Biochemist: What surface does the binder cover on our target, a BLUF domain-containing protein from the Rhizobium/Agrobacterium group?

The target sequence is MPLYKLLYRSDVSLKGSQDDVDRQIGDIVRSSALSNSNVGLTGALIASEGVFIQALEGPLPALEATFEKICQDLRHKRVSLIELAAAEERTFSEWSMARVHDGVAMLAPFTVSNNKDASRLDASLIKTLVTSMRHLLLVG

The starting binder is MSEEEKAKRKAKLEAELEEEKSKKDVLRDKEEAQDDETDEEEAEEVLDQIMTVLNRIIEIIIQLQALQ

Modelled complex:
């Protein structure tokens, strides 16, 4: 059964106080979990320092359709696709969508404003990010 | 920019978006047709092409949003 993985980053575009923004991120995570469950996707999301990074896993048609909806969402902007690749196994099999907390240090390589030039980041760095996200979800 | 110019630019961008989506569908069919005996480098090349098309779709969506 073919499995794929997708990673993107974007700039958060949510309004209100810090508490309002945090609540809205929680709503995004919950609605994403429901939507992902319906189409066979799993994943995790970091939202910190004004940046979203989201990993998604599943069938290629579902990933493509979901990513198109993500690109049209006005709650963020400057979406940049970092990785689309075949996967051997799910990294986030336990979660239709989960929020990773305390991941601020992991974001620095992905927040560089060099941005649009779509250089794919080093595969080692992407693997380290995704592995760290899973670790934080299991211990937190 | 006049409403007529906005409408012409919007229609052109929507046509380009549809063209890119058609390319994406063809590439997805090609990717799903590959088997275990496909060269790993060739399999990654199709995914790279899909990624390139998705990046073009992102750019078109941004331009459409700017016309609103």
């Amino acid at each position: 059964m073919p499995l794929y993985k997708l990673l993107y980053r974007s700039d958060v575009s949510l309004k209100g106080s810090q508490d309002d923004v945090d609540r809205q991120i929680g709503d995004i995570v919950r609605s994403s979990a429901l939507s992902n469950s319906n189409v066979g996707l799993t994943g995790a999301l970091i939202a910190s320092e004004g940046v979203f990074i989201q990993a998604l896993e599943g069938p290629l048609p579902a990933l493509e359709a979901t990513f198109e909806k993500i690109c049209q969402d006005l709650r963020h902007k400057r979406v940049s696709l970092i990785e689309l690749a075949a996967a051997e196994e799910r990294t986030f099999s336990e979660w239709s969508m989960a929020r990773v907390h305390d991941g601020v240090a992991m974001l620095a390589p992905f927040t560089v404003s060099n941005n649009k030039d779509a250089s794919r980041l080093d595969a080692s760095l992407i693997k380290t990010l995704v592995t760290s996200m899973r670790h934080l979800l299991l211990v937190g | 920019m006049s409403e007529e110019e906005k409408a012409k630019r919007k229609a052109k961008l929507e046509a380009e978006l549809e063209e890119e989506k058609s390319k994406k569908d063809v590439l997805r069919d090609k990717e799903e047709a590959q088997d275990d005996e496909t060269d790993e480098e060739e399999a990654e090349e199709v995914l790279d092409q899909i990624m390139t098309v998705l990046n073009r779709i992102i750019e078109i969506i941004i331009q459409l949003q700017a016309l609103q």

Structural biologist: Its two helices cover a target helix, carrying L60, F67, C71 and the acidic E64 and E68, and neighbouring strands carrying Y4, L81 and L84. All structures and binding outcomes here are computed, not measured.

Biochemist: Does the binder mutant I61S hold the target more tightly?

Structural biologist: Seemingly not; its predicted grip loosens. I61, on the second helix, rests against target C71 and Q72. Serine only grazes C71, so it is probably too small to cover this patch.

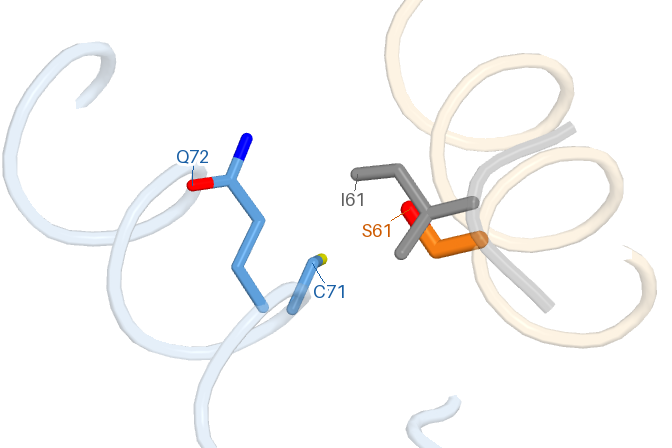
I61S near target C71 and Q72, with the old side chain gray, the new one orange and target residues blue. These views use one predicted model apiece and draw its polar contacts as dashes; the text follows the consensus of the predictions, so the two can differ.

Biochemist: Is R28V+I50R an upgrade?

Structural biologist: No, it's a large predicted downgrade, with no reliable pose. R28, on the first helix, lay against target L60 and P61 and formed a salt bridge with E64, while I50, on the second, met L84. Losing the bridge or putting charge beside a leucine could each be responsible.

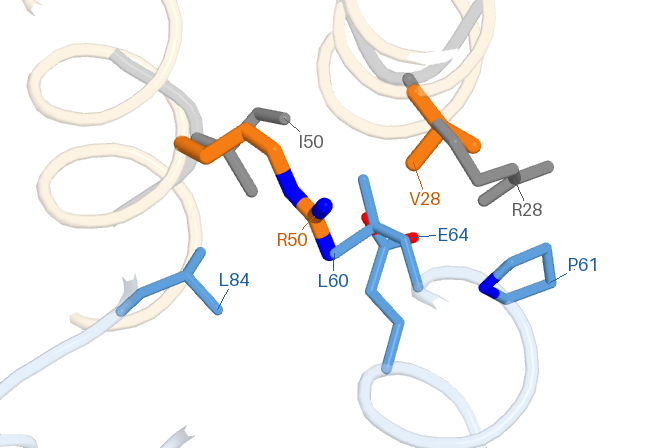
R28V+I50R laid onto the earlier pose, with target L60, P61, E64 and L84.

Biochemist: Is the effect of K21R on affinity positive, negative or null?

Structural biologist: Positive, as modelled. Lysine on the first helix hardly reaches target E68, whereas arginine lies against it and forms a salt bridge, probably helped by its longer reach. Binder I57 also meets E68. This becomes the best design so far.

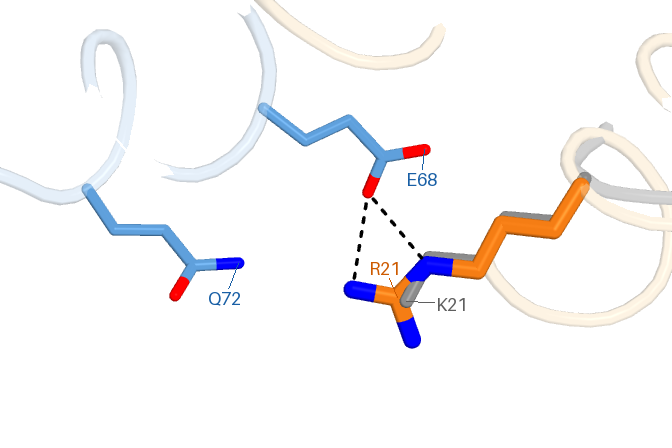
K21R with target E68 and Q72.

Biochemist: How does N55F rank against it?

Structural biologist: Far below in predicted binding. N55, on the second helix, only brushes target L81 and K116. Phenylalanine makes fuller contact with L81, so the contacts don't explain the drop.

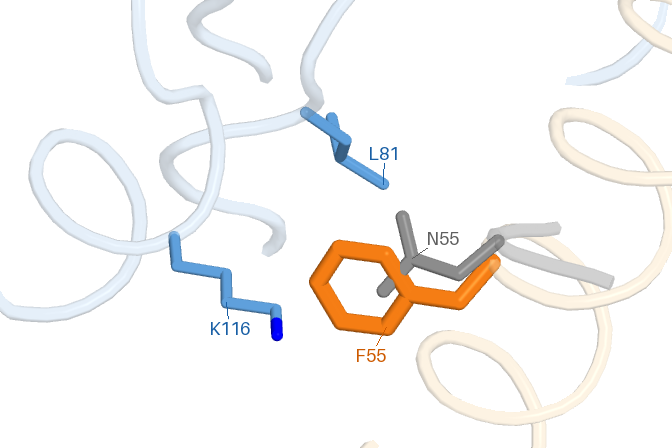
N55F with target L81 and K116.

Biochemist: True or false: R28L boosts affinity.

Structural biologist: False; predicted affinity falls. Leucine still touches target L60 and E64 but loses P61 and the salt bridge. That suggests the carboxylate of E64 needs a polar partner.

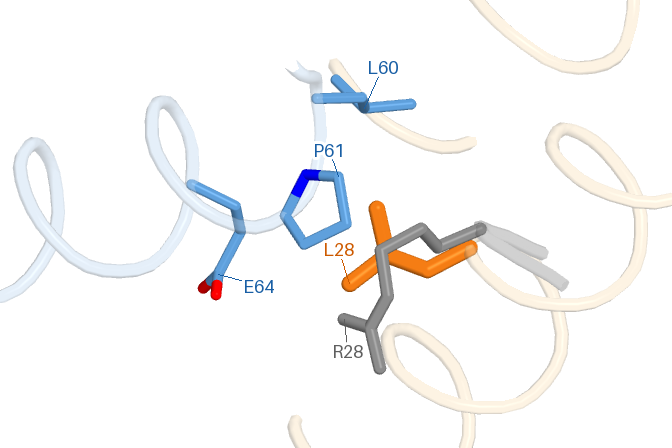
R28L with target L60, P61 and E64.

Biochemist: Does D48S gain or lose affinity?

Structural biologist: Neither; computed affinity is about the same. Neither side chain at this second-helix position keeps steady contact with the target, so D48 stays.

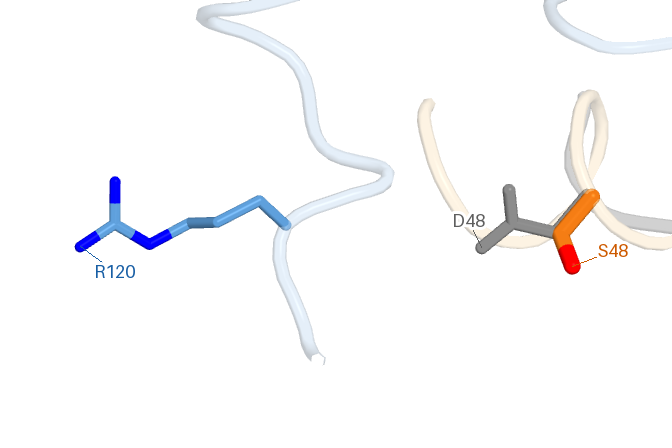
D48S with target R120.

Biochemist: Does L47I+N55L tighten the grip?

Structural biologist: Seemingly not; the predicted grip loosens greatly and the pose shifts. L47, on the second helix, sits against target Y4, L84 and A85, but isoleucine only skims Y4. L55 grazes L84 instead of L81 and K116, and binder R28 loses its packing against L60 and E64. Either substitution could be responsible.

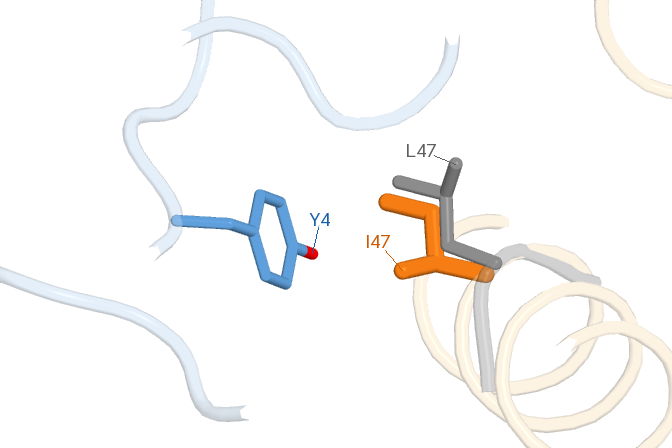
L47I with target Y4, the old binder laid onto the new pose.

Biochemist: Is E59Q an improvement?

Structural biologist: No, it's a predicted sideways move. Position 59, on the second helix, has no lasting target contact with or without its charge. E59 stays.

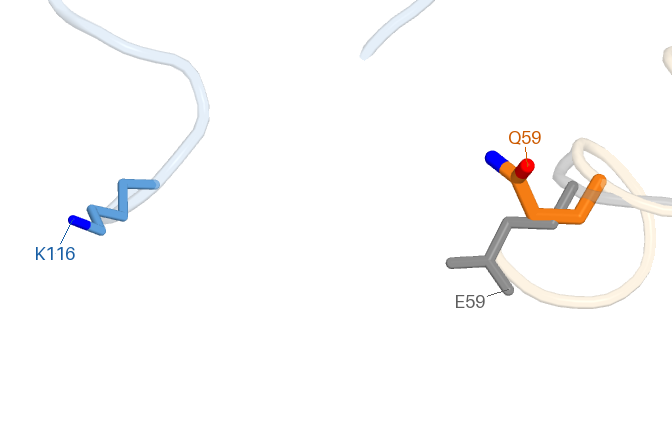
E59Q with target K116.

Biochemist: What effect does R21F+I58V have on affinity?

Structural biologist: A negative one, in the prediction. Phenylalanine touches target E68 but cannot form the salt bridge. On the second helix, the shorter V58 keeps F67 and trades C71 for V79. The lost bridge is a plausible cause, though neither substitution is isolated.

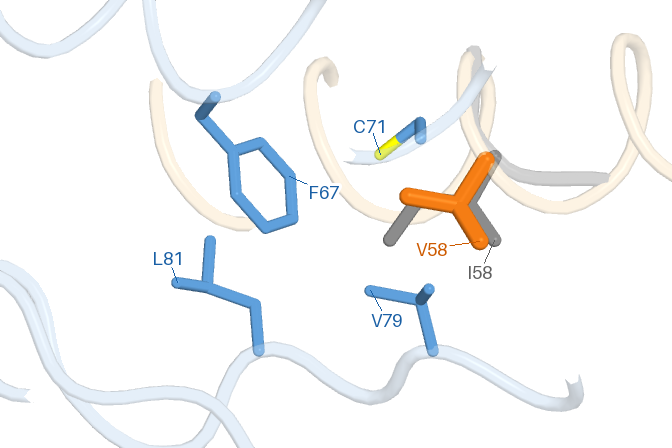
I58V with target F67, C71, V79 and L81.

Biochemist: Where does I57T rank?

Structural biologist: Below the best design so far in modelled binding. Both residues touch target E68 from the second helix, so the contacts leave this unexplained. Perhaps isoleucine better covers the glutamate's hydrocarbon stem.

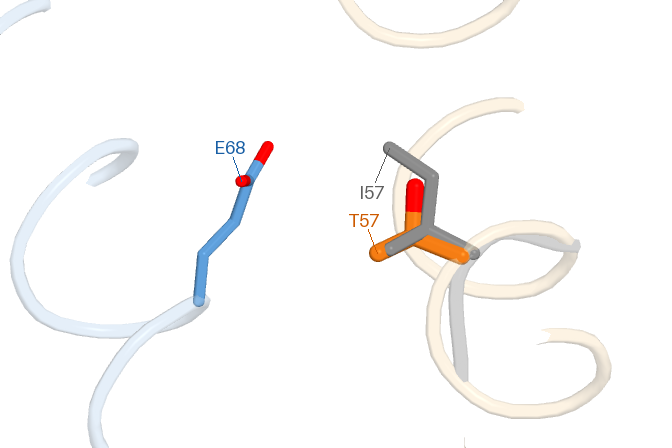
I57T with target E68.

Biochemist: True or false: R28F raises affinity.

Structural biologist: False; predicted affinity drops sharply. Like leucine, the ring touches target L60 and E64 without P61 or the salt bridge. Binder L47 also loses L84, and L54 loses F67, suggesting that the bulky ring unsettles the second helix's packing too.

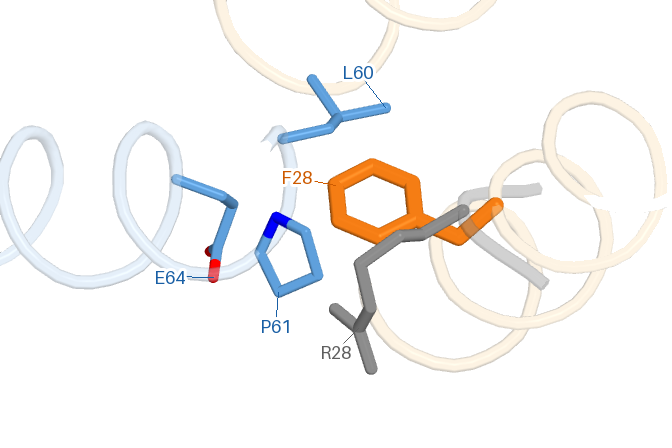
R28F with target L60, P61 and E64.

Biochemist: Does I50V+M51L gain or lose affinity?

Structural biologist: It loses predicted affinity. V50 meets target L60 and E64 instead of L84, and L51 keeps L81 and L84 but drops methionine's contact with E83. Binder K24 loses its salt bridge to E64, which binder E31 now approaches. Together, these conservative substitutions seem to disturb charge pairing on the other helix.

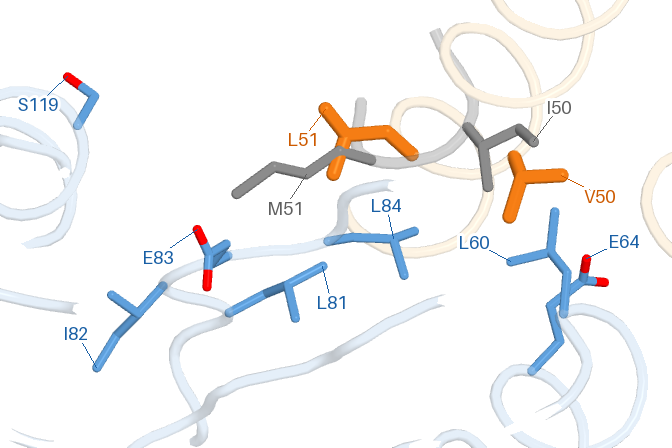
I50V+M51L with target L60, E64, L81 through L84, and S119.

Biochemist: Does E4G+R28T hold on more tightly?

Structural biologist: Seemingly yes, by prediction. Threonine retains arginine's contacts with target L60, P61 and E64, replacing the salt bridge with a hydrogen bond to E64. Binder D25 also no longer sits close to that like charge. Position 4, early in the first helix, has no steady contact either way, so T28 is the likelier contributor, though it isn't isolated. Both carry forward into the best design so far.

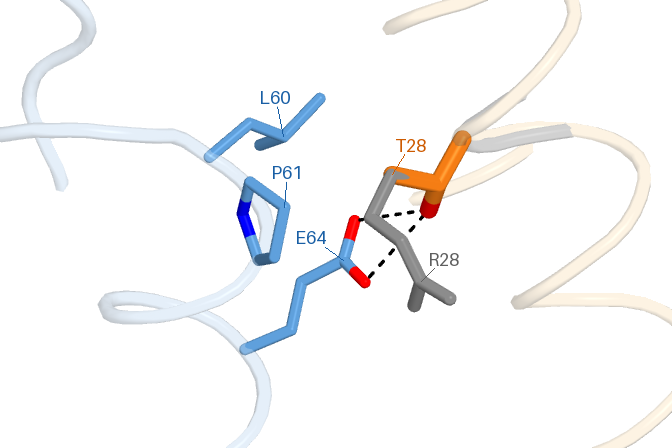
R28T with target L60, P61 and E64.

Biochemist: Is K24R+I58R an upgrade on that?

Structural biologist: Yes, a predicted upgrade. R24, on the first helix, keeps lysine's salt bridges to target E64 and E68. R58 keeps C71 and trades F67 for V79, presumably using its long hydrocarbon stem. Binder L54 gains contact with E64, and I61 with E68. The credit can't be divided, and both join the best design so far.

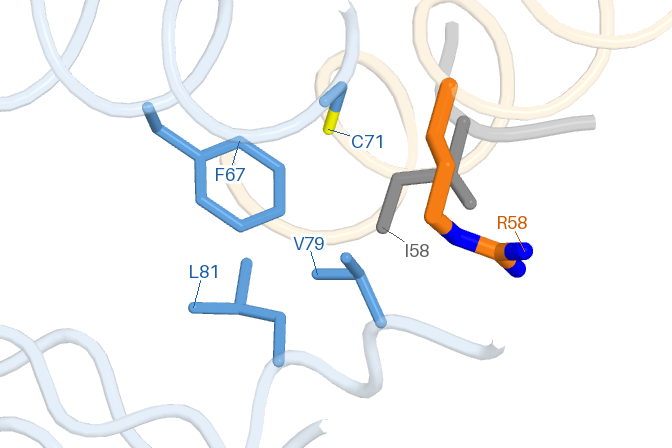
I58R with target F67, C71, V79 and L81.

Biochemist: Is the effect of M51F positive, negative or null?

Structural biologist: Essentially null, as computed. The ring keeps target L81 and E83, loses L84, and adds I82 and R120. Binder L47 gains A86 and R58 gains F67, but extra contacts need not mean better binding. M51 stays.

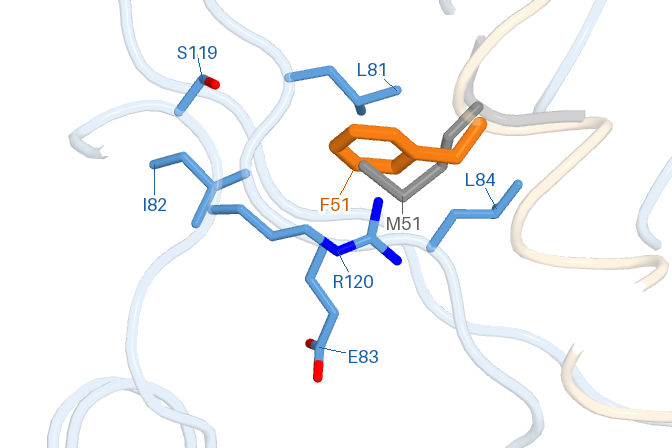
M51F with target L81 through L84, S119 and R120.

Biochemist: How should L47M be ranked?

Structural biologist: About level in predicted binding. Methionine keeps target Y4, L84 and A85 and adds L60, while binder M51 loses E83. A flexible hydrophobic chain apparently fits about as well as leucine, which stays.

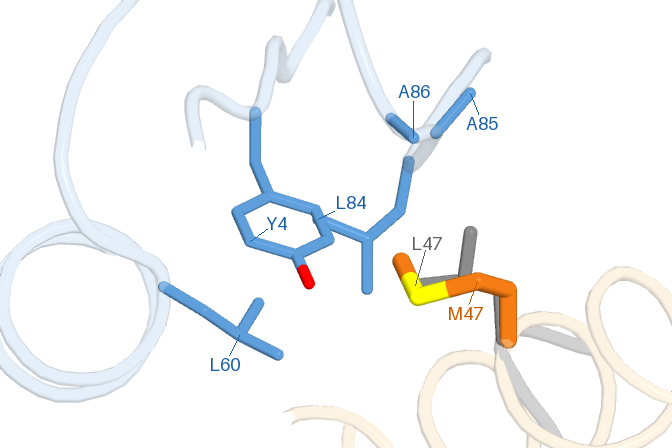
L47M with target Y4, L60, L84, A85 and A86.

Biochemist: True or false: M51F+Q65N boosts affinity.

Structural biologist: False; modelled affinity stays about level. F51 again trades target L84 for I82. Near the second helix's end, Q65 hydrogen-bonds to the backbone of target Q72, whereas the shorter asparagine rests against L74. Since M51F alone is neutral, that exchange seems to matter little. Neither is kept.

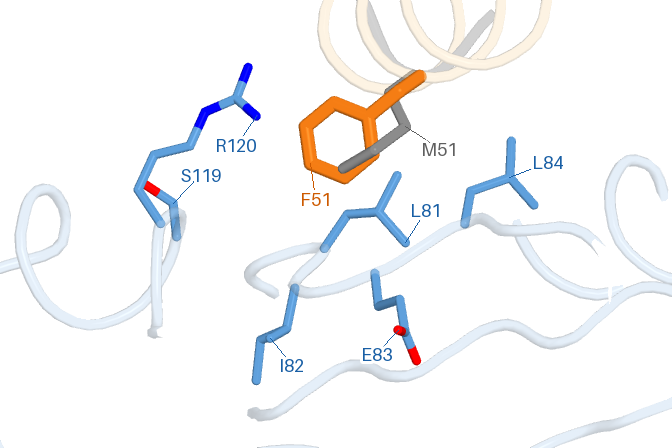
M51F with target L81 through L84, S119 and R120.

Biochemist: Which design is best overall?

Structural biologist: The one carrying E4G+K21R+K24R+R28T+I58R. Its predicted binding is far better than the starting binder's, and its interface is modelled with confidence, although D25 is again near target E64.

Its sequence is MSEGEKAKRKAKLEAELEEERSKRDVLTDKEEAQDDETDEEEAEEVLDQIMTVLNRIREIIIQLQALQ

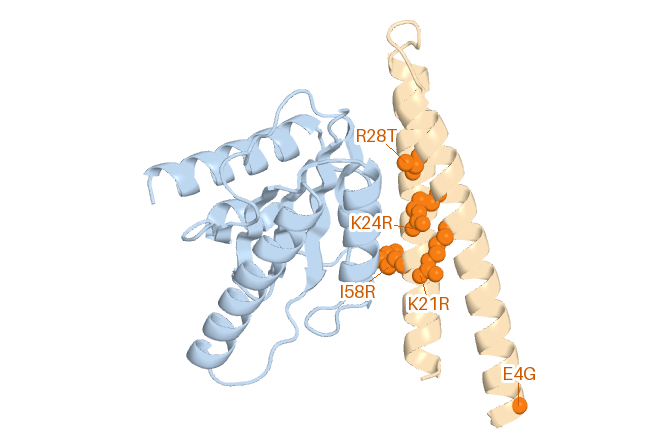
The final complex, with the target pale blue, the binder pale orange and side chains that differ from the start as orange spheres.

Biochemist: So what does this target want from a binder?

Structural biologist: The predictions favor polar partners for target E64 and E68 along the binder's first helix: arginine at 21, a positive charge at 24, and a hydrogen-bond donor such as threonine at 28. Binder E31 adds a hydrogen bond to target Y4.

On the second helix, they favor hydrophobic side chains against the target's strands and helix: leucine or methionine at 47, methionine or phenylalanine at 51, and the retained I50, L54, I57 and I61. Arginine suits 58, at least alongside R24, while 48 and 59 tolerate the polar substitutions tried.

They argue against purely hydrophobic residues at 28, small polar ones at 57 or 61, and large hydrophobic ones at 55. On the weaker evidence of paired substitutions, they also disfavor losing the charge at 21, isoleucine at 47, and arginine or valine at 50.